Scientist: The surface this binder covers is a face of beta strands and the loops around it, on a DUF3224 domain-containing protein from Planctomycetia.

The target is: MVVDDGPEKSGAACCEGCASKPGASSGIWSGEYRCPEGSGRRPVAFTAFLLQERDGIEAMIREANTFGDDRSPRLHATAEGRYDGATRTLQFVKSYDGTGGVSHDVGYKGTVSSDSAQILEGTWDIAGYQGTYTMKRKAVVE

The starting minibinder, 65 residues long, is: GLRFREEGLYFELYFDPSSGYWVAFFEYRFRGRRRALEFRYRTFDDALSFSEFFADLLLDMNRSQ

Predicted starting complex, target first:
Amino acid sequence: MVVDDGPEKSGAACCEGCASKPGASSGIWSGEYRCPEGSGRRPVAFTAFLLQERDGIEAMIREANTFGDDRSPRLHATAEGRYDGATRTLQFVKSYDGTGGVSHDVGYKGTVSSDSAQILEGTWDIAGYQGTYTMKRKAVVE
Amino acid sequence: GLRFREEGLYFELYFDPSSGYWVAFFEYRFRGRRRALEFRYRTFDDALSFSEFFADLLLDMNRSQ
């Protein structure tokens, strides 16, 4: 993939310079989310592959199955959302895909650090029930 | 180079002498849409290590659907 920046696009027989570039939030992210204090739930690690094209983002997310059925060791989700470069705000809806019997949506929001390496004070929300998350970029997509 | 096609995933890892990079190319589906991505690495080992991780992720998610 990739983005339109100055002269380009693909009609030129897919030269290496014609491909769109991923946006600044793209990459492999490793993180964890936490439920509210008092819930008794431990943090849950997750890995996300995030691809940004212009202001739009999509992601594939995998985590340990800590609350689904016993037919899968992992839960999977996809996400779609937006990244605002001026405020460095990442906002997306994470949709569990039915793995482990889990298929609900979760809203995620966070500000990416100025070095584009992490989100330290992310939040997630399900109909007003809120928790936190952090994530750190492990690999940049070029 | 290495090539692999299975379960809606196409993967190819090759050296591009014109750029001097090892290229990991993936074609897969996301929510029914076709996606194609290239990742470039200075060394074969980095390209392979990433490719094993990313292919595992794609196949794992594809099998669960």

Colleague: Every structure and outcome here is computed rather than measured. Each variant is compared with the parent, the best design so far.

Scientist: Can you tell whether predicted binding rises after changing the binder's phenylalanine 30 to tyrosine, in its third strand?

Colleague: The starting design has no reliable placement on the target, so Phe30's contacts are unknown. Predicted binding falls. The variant cannot be placed either, which leaves the cost of the added hydroxyl unexplained.

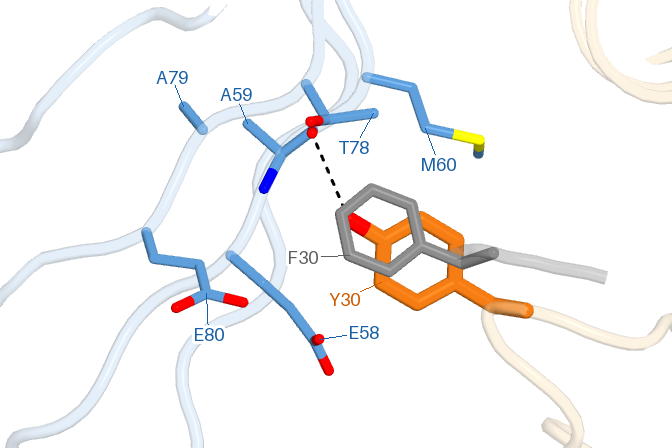
Phenylalanine 30 to tyrosine, with the old side chain in gray, the new in orange and target residues, including Glu58, Met60 and Thr78, in blue. Dashes in these pictures mark polar contacts in a single prediction; the text counts only contacts that most of the models share.

Scientist: Imagine changing only tyrosine 28 to glutamine, in the same strand. How would affinity compare?

Colleague: Tyr28's partners are equally uncertain, and predicted affinity is lower than the parent's. With no trustworthy model of this complex, no contact explains the drop. The starting design remains the parent.

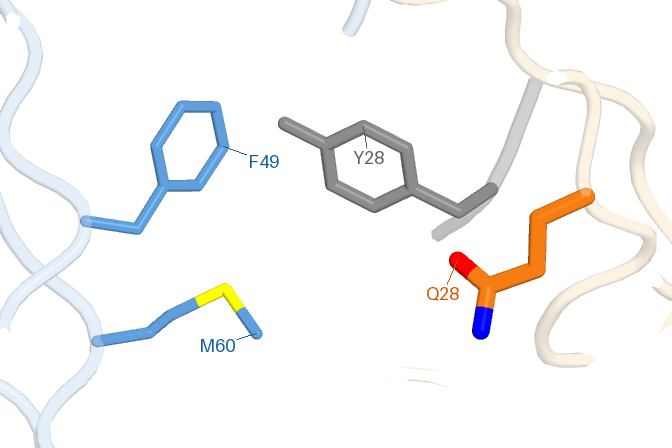
Tyrosine 28 to glutamine, with target Phe49 and Met60.

Scientist: After changing phenylalanine 53 to aspartate, in the binder's helix, how does binding compare?

Colleague: Phe53 has no contacts we can trust. The variant is predicted to bind far better and becomes the parent. It takes a definite position, with Asp53 forming a salt bridge to target Lys138. A carboxylate probably suits the neighborhood of that positive charge better than a bulky nonpolar ring does.

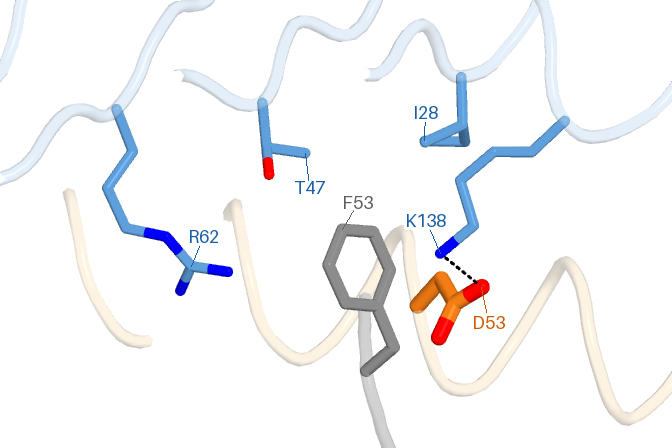
Phenylalanine 53 to aspartate, with target Ile28, Thr47, Arg62 and Lys138.

Scientist: Would changing that salt-bridging aspartate 53 to lysine disrupt binding?

Colleague: Yes, predicted binding weakens. Lys53 puts a positive charge close to target Lys138, and the binder shifts. Repulsion is the likely reason, consistent with aspartate outranking both the neutral and the positive residue here. Asp53 stays.

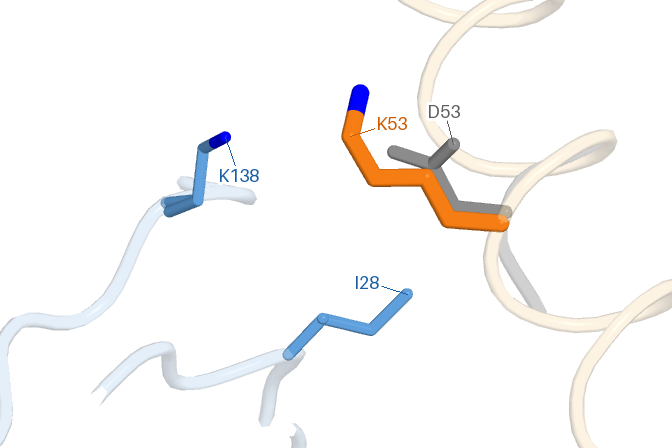
Aspartate 53 to lysine, with target Ile28 and Lys138.

Scientist: Does the design bind better on changing tyrosine 21 to arginine, in the third strand?

Colleague: Tyr21 only grazes Glu142, at the end of the target chain. Yes, modelled binding is better, and the substitution is kept. Arg21 lies against Glu142 and forms a salt bridge, which plausibly anchors that tail. The binder also shifts: its Arg40 gains a backbone hydrogen bond with Glu142, and its Arg35 and Tyr41 meet target Leu51 and Ala139, respectively. Binder Phe30 loses target Glu58 and Glu80, and binder Arg31 loses a hydrogen bond to the target backbone at Thr78.

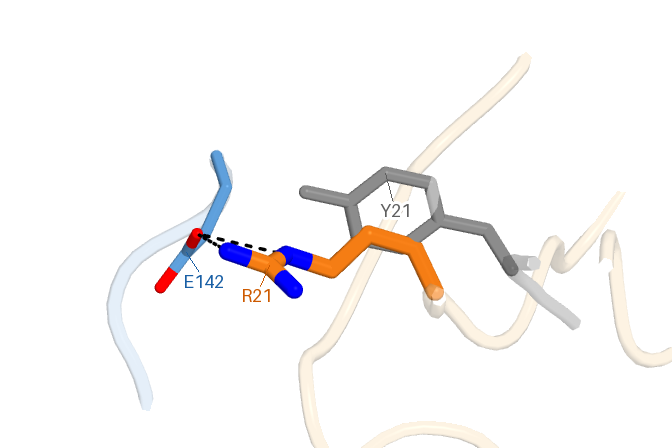
Tyrosine 21 to arginine, with target Glu142.

Scientist: Would a phenylalanine 30 to isoleucine variant bind better or worse than this parent?

Colleague: Phe30 now rests on target Met60 and Thr78. The variant is predicted to bind far worse. Ile30 touches target Ala59 and Met60 but misses Thr78. Binder Phe54 gains contact with Met60 while Tyr28 loses it, and binder Arg35 and Asp46 come away from target Leu51 and Ala139. A shorter, branched side chain probably cannot replace the flat ring. Tyrosine's result in the starting design suggests that not every ring will do.

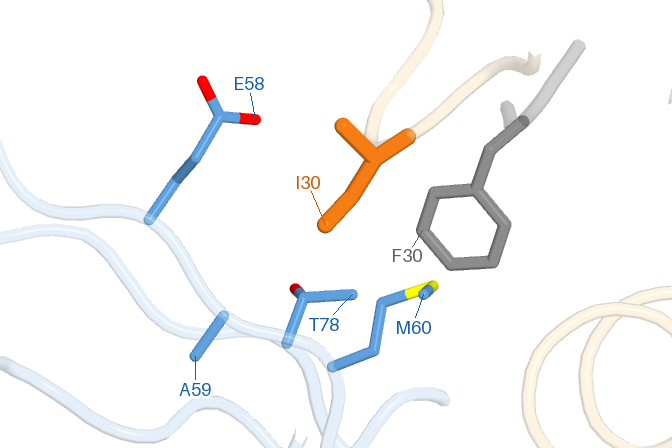
Phenylalanine 30 to isoleucine, with target Glu58, Ala59, Met60 and Thr78.

Scientist: Does predicted binding rise after changing phenylalanine 26 to isoleucine, also in the third strand?

Colleague: Phe26 makes no consistent contact with the target. Yes, predicted binding rises, and this becomes the parent. Ile26 has no regular partner either, but binder Leu37 now meets target Pro22, and binder Glu38 meets target Ala19. The effect may be indirect: isoleucine favors strands and could help the binder's sheet settle.

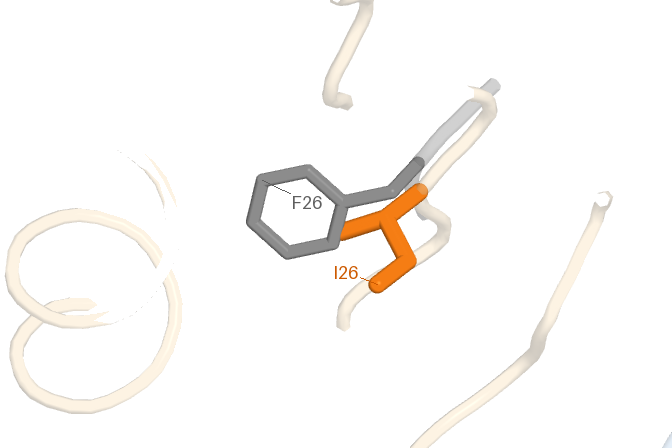
Phenylalanine 26 to isoleucine, with no target residue near enough to draw.

Scientist: Suppose the only difference is leucine 58 to valine, in the helix. What happens to affinity?

Colleague: Leu58 sits against target Met60. Expected affinity is lower, so leucine stays. Val58 still touches Met60, but the interface rearranges. Binder Phe25 gains target Ala12, and binder Ile26 and Tyr28 gain target Phe49. Meanwhile, binder Arg31 loses its salt bridge to target Asp97, and binder Arg35 and Leu37 lose target Leu51 and Pro22. Valine's shorter reach and weaker preference for helices may be responsible.

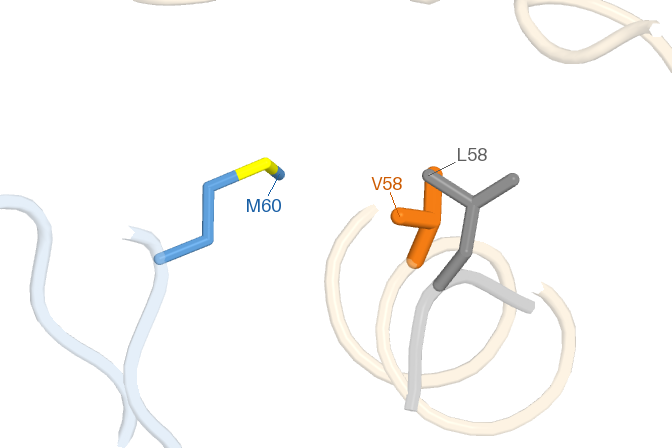
Leucine 58 to valine, with target Met60.

Scientist: Following a change of aspartate 46 to isoleucine, how does the binder compare?

Colleague: Asp46, in the helix, leans on target Ala139. The variant is predicted to bind comparably, and the parent stands. Ile46 only brushes Ala139, so its nonpolar surface probably finds little to cover.

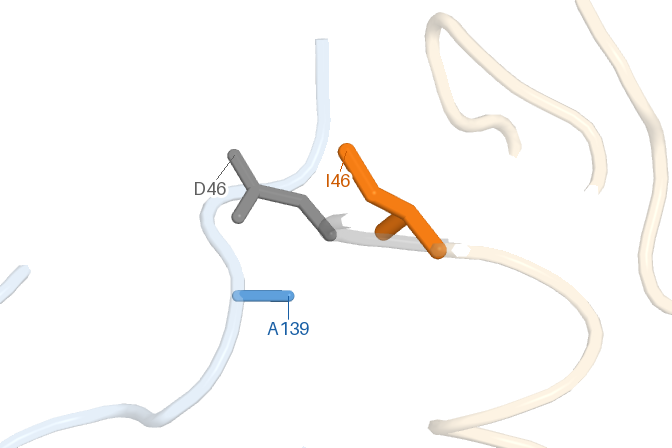
Aspartate 46 to isoleucine, with target Ala139.

Scientist: Would changing leucine 57 to serine disrupt binding?

Colleague: Leu57 reaches from the helix to target Phe49, Met60 and Arg62. Yes, predicted binding is far worse, and the binder can no longer be placed reliably. Small, polar serine presumably leaves that largely hydrophobic patch unfilled. Leu57 is retained.

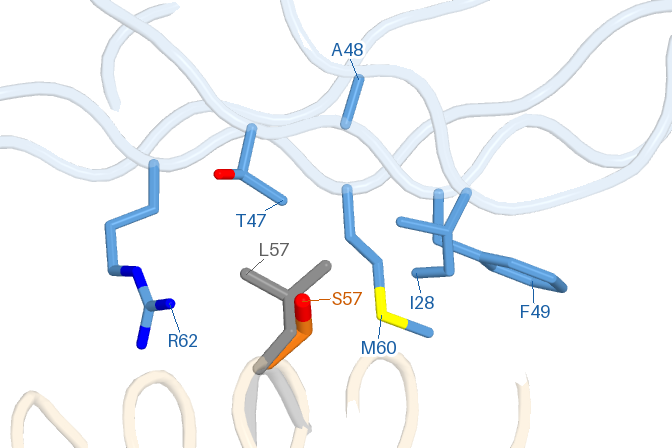
Leucine 57 to serine, laid onto the parent's pose, with target residues including Phe49, Met60 and Arg62.

Scientist: Is binding better with arginine 35 to leucine, in the binder's fourth strand?

Colleague: Arg35 touches target Leu51 and forms salt bridges with Glu53 and Glu58. No, computed binding is about the same, so the parent stays. Leu35 hardly reaches Leu51, binder Tyr28 loses target Met60, and binder Gln65 loses its hydrogen bond to target Asp97. The salt bridges may contribute little overall, as often happens when water competes for charges.

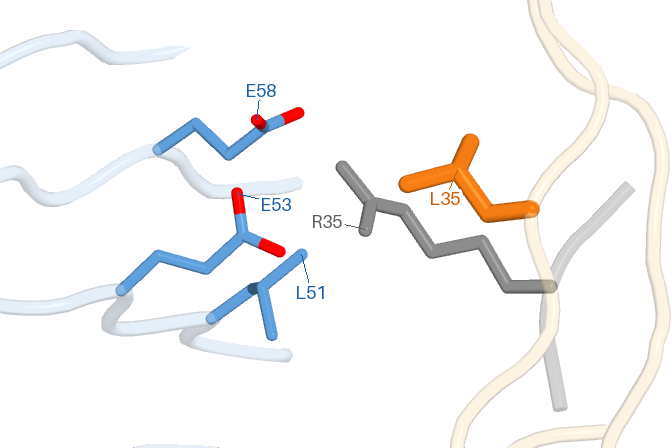
Arginine 35 to leucine, with target Leu51, Glu53 and Glu58.

Scientist: Would a glutamine 65 to histidine variant bind better or worse?

Colleague: Gln65, at the binder's tip, hydrogen-bonds to target Asp97. Predicted binding is about the same, and the substitution is not kept. His65 finds no lasting partner, while binder Arg42 gains a salt bridge to target Glu142. Either the changes offset each other or the terminal hydrogen bond matters little.

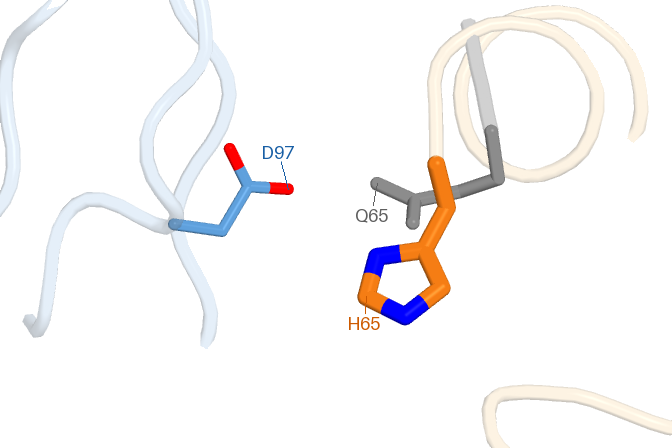
Glutamine 65 to histidine, with target Asp97.

Scientist: Tell me whether binding rises after changing arginine 31 to tyrosine.

Colleague: Arg31, in a binder loop, forms a salt bridge with target Asp97. Predicted binding stays flat, leaving the parent in place. Tyr31 lies against target Thr78 and Asp97 and hydrogen-bonds to the latter, perhaps making up for the bridge. Elsewhere, binder Met61 gains target Ile61, while binder Leu57 loses target Met60 and binder Gln65 loses its bond to Asp97.

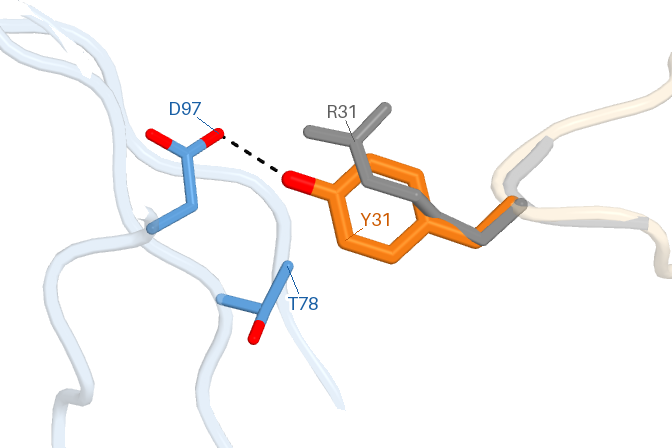
Arginine 31 to tyrosine, with target Thr78 and Asp97.

Scientist: Picture instead arginine 31 to methionine, replacing the same partner of Asp97. How would affinity compare?

Colleague: Modelled affinity is roughly unchanged, and Arg31 stays. Met31 merely skims target Thr78. Since it offers neither the salt bridge nor the hydrogen bond, the simpler reading of both variants is that this link to Asp97 is dispensable.

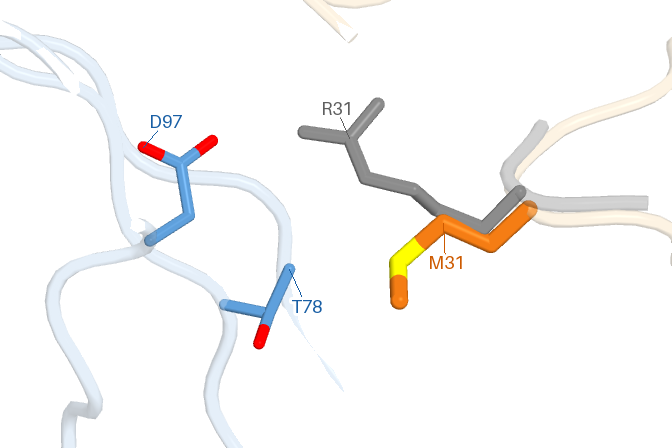
Arginine 31 to methionine, with target Thr78 and Asp97.

Scientist: After changing arginine 40 to lysine, in the fourth strand, how does the binder fare?

Colleague: Arg40 pairs its backbone with that of target Glu142, and its charge lies near target Lys21. Predicted binding is comparable, so the parent holds. Lys40 keeps both the backbone hydrogen bond and the like-charged neighbor, which probably explains the tie.

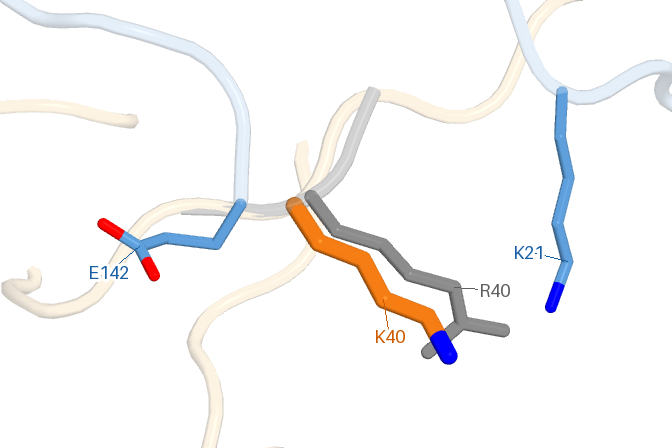
Arginine 40 to lysine, with target Lys21 and Glu142.

Scientist: Would changing leucine 37 to alanine, in that same strand, disrupt binding?

Colleague: Leu37 nestles against target Pro22 and Leu51. No, predicted binding looks undisturbed, though the substitution is not carried forward. Ala37 makes only glancing contact with target Ala19, Ser20, Pro22 and Leu51. Its neighbors may compensate: binder Ile26 and Phe39 gain target Phe49 and Leu51, and binder Ala36 gains a backbone hydrogen bond to Ser20. Binder Arg35 and Glu38, however, lose their packing against Leu51 and Ala19.

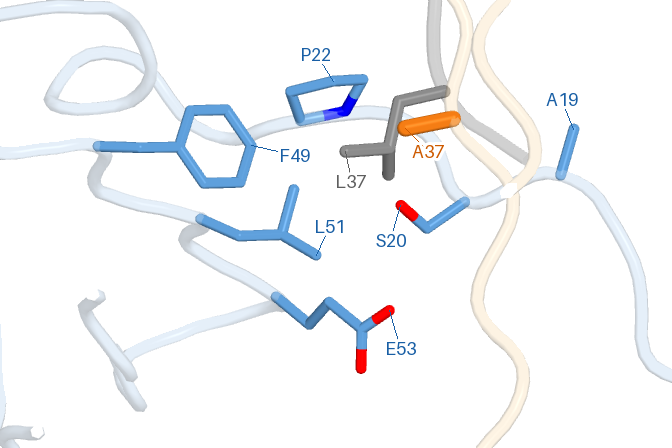
Leucine 37 to alanine, with target residues including Ala19, Ser20, Pro22 and Leu51.

Scientist: Which design ranks best overall?

Colleague: The one combining phenylalanine 53 to aspartate, tyrosine 21 to arginine and phenylalanine 26 to isoleucine. It is predicted to bind far better than the start, with a confidently modelled interface.

Its sequence is: GLRFREEGLYFELYFDPSSGRWVAFIEYRFRGRRRALEFRYRTFDDALSFSEDFADLLLDMNRSQ

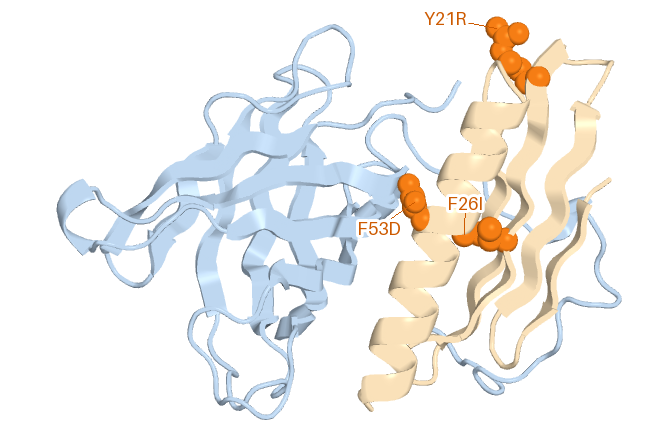
The final complex, with the target in pale blue, the binder in pale orange and side chains that differ from the start as orange spheres.

Scientist: What does this target want from a binder?

Colleague: The predictions favor large hydrophobic side chains over target Phe49 and Met60, supplied by binder Tyr28, Phe30, Phe50, Phe54, Leu57, Leu58 and Met61. Alongside them, the binder's fourth strand makes backbone hydrogen bonds to target Ser20 and Glu142, and isoleucine is preferred to phenylalanine at position 26, apparently indirectly.

They also favor arginine at binder position 21, facing Glu142, and aspartate at 53. In the final model, Asp53 rests on target Ile28 while binder Ser49 hydrogen-bonds to target Lys138, so aspartate's benefit may go beyond one salt bridge. Binder Asp56 and Asp60 pair with target Arg62, though no variant tests them. Binder positions 31, 35, 37, 40, 46 and 65 tolerate the single substitutions tried.

The predictions argue most strongly against serine at binder position 57 and isoleucine at 30, and also against valine at 58 and a positive charge at 53. Tyrosine at 30 and glutamine at 28 are disfavored too, though on evidence from uncertain structures.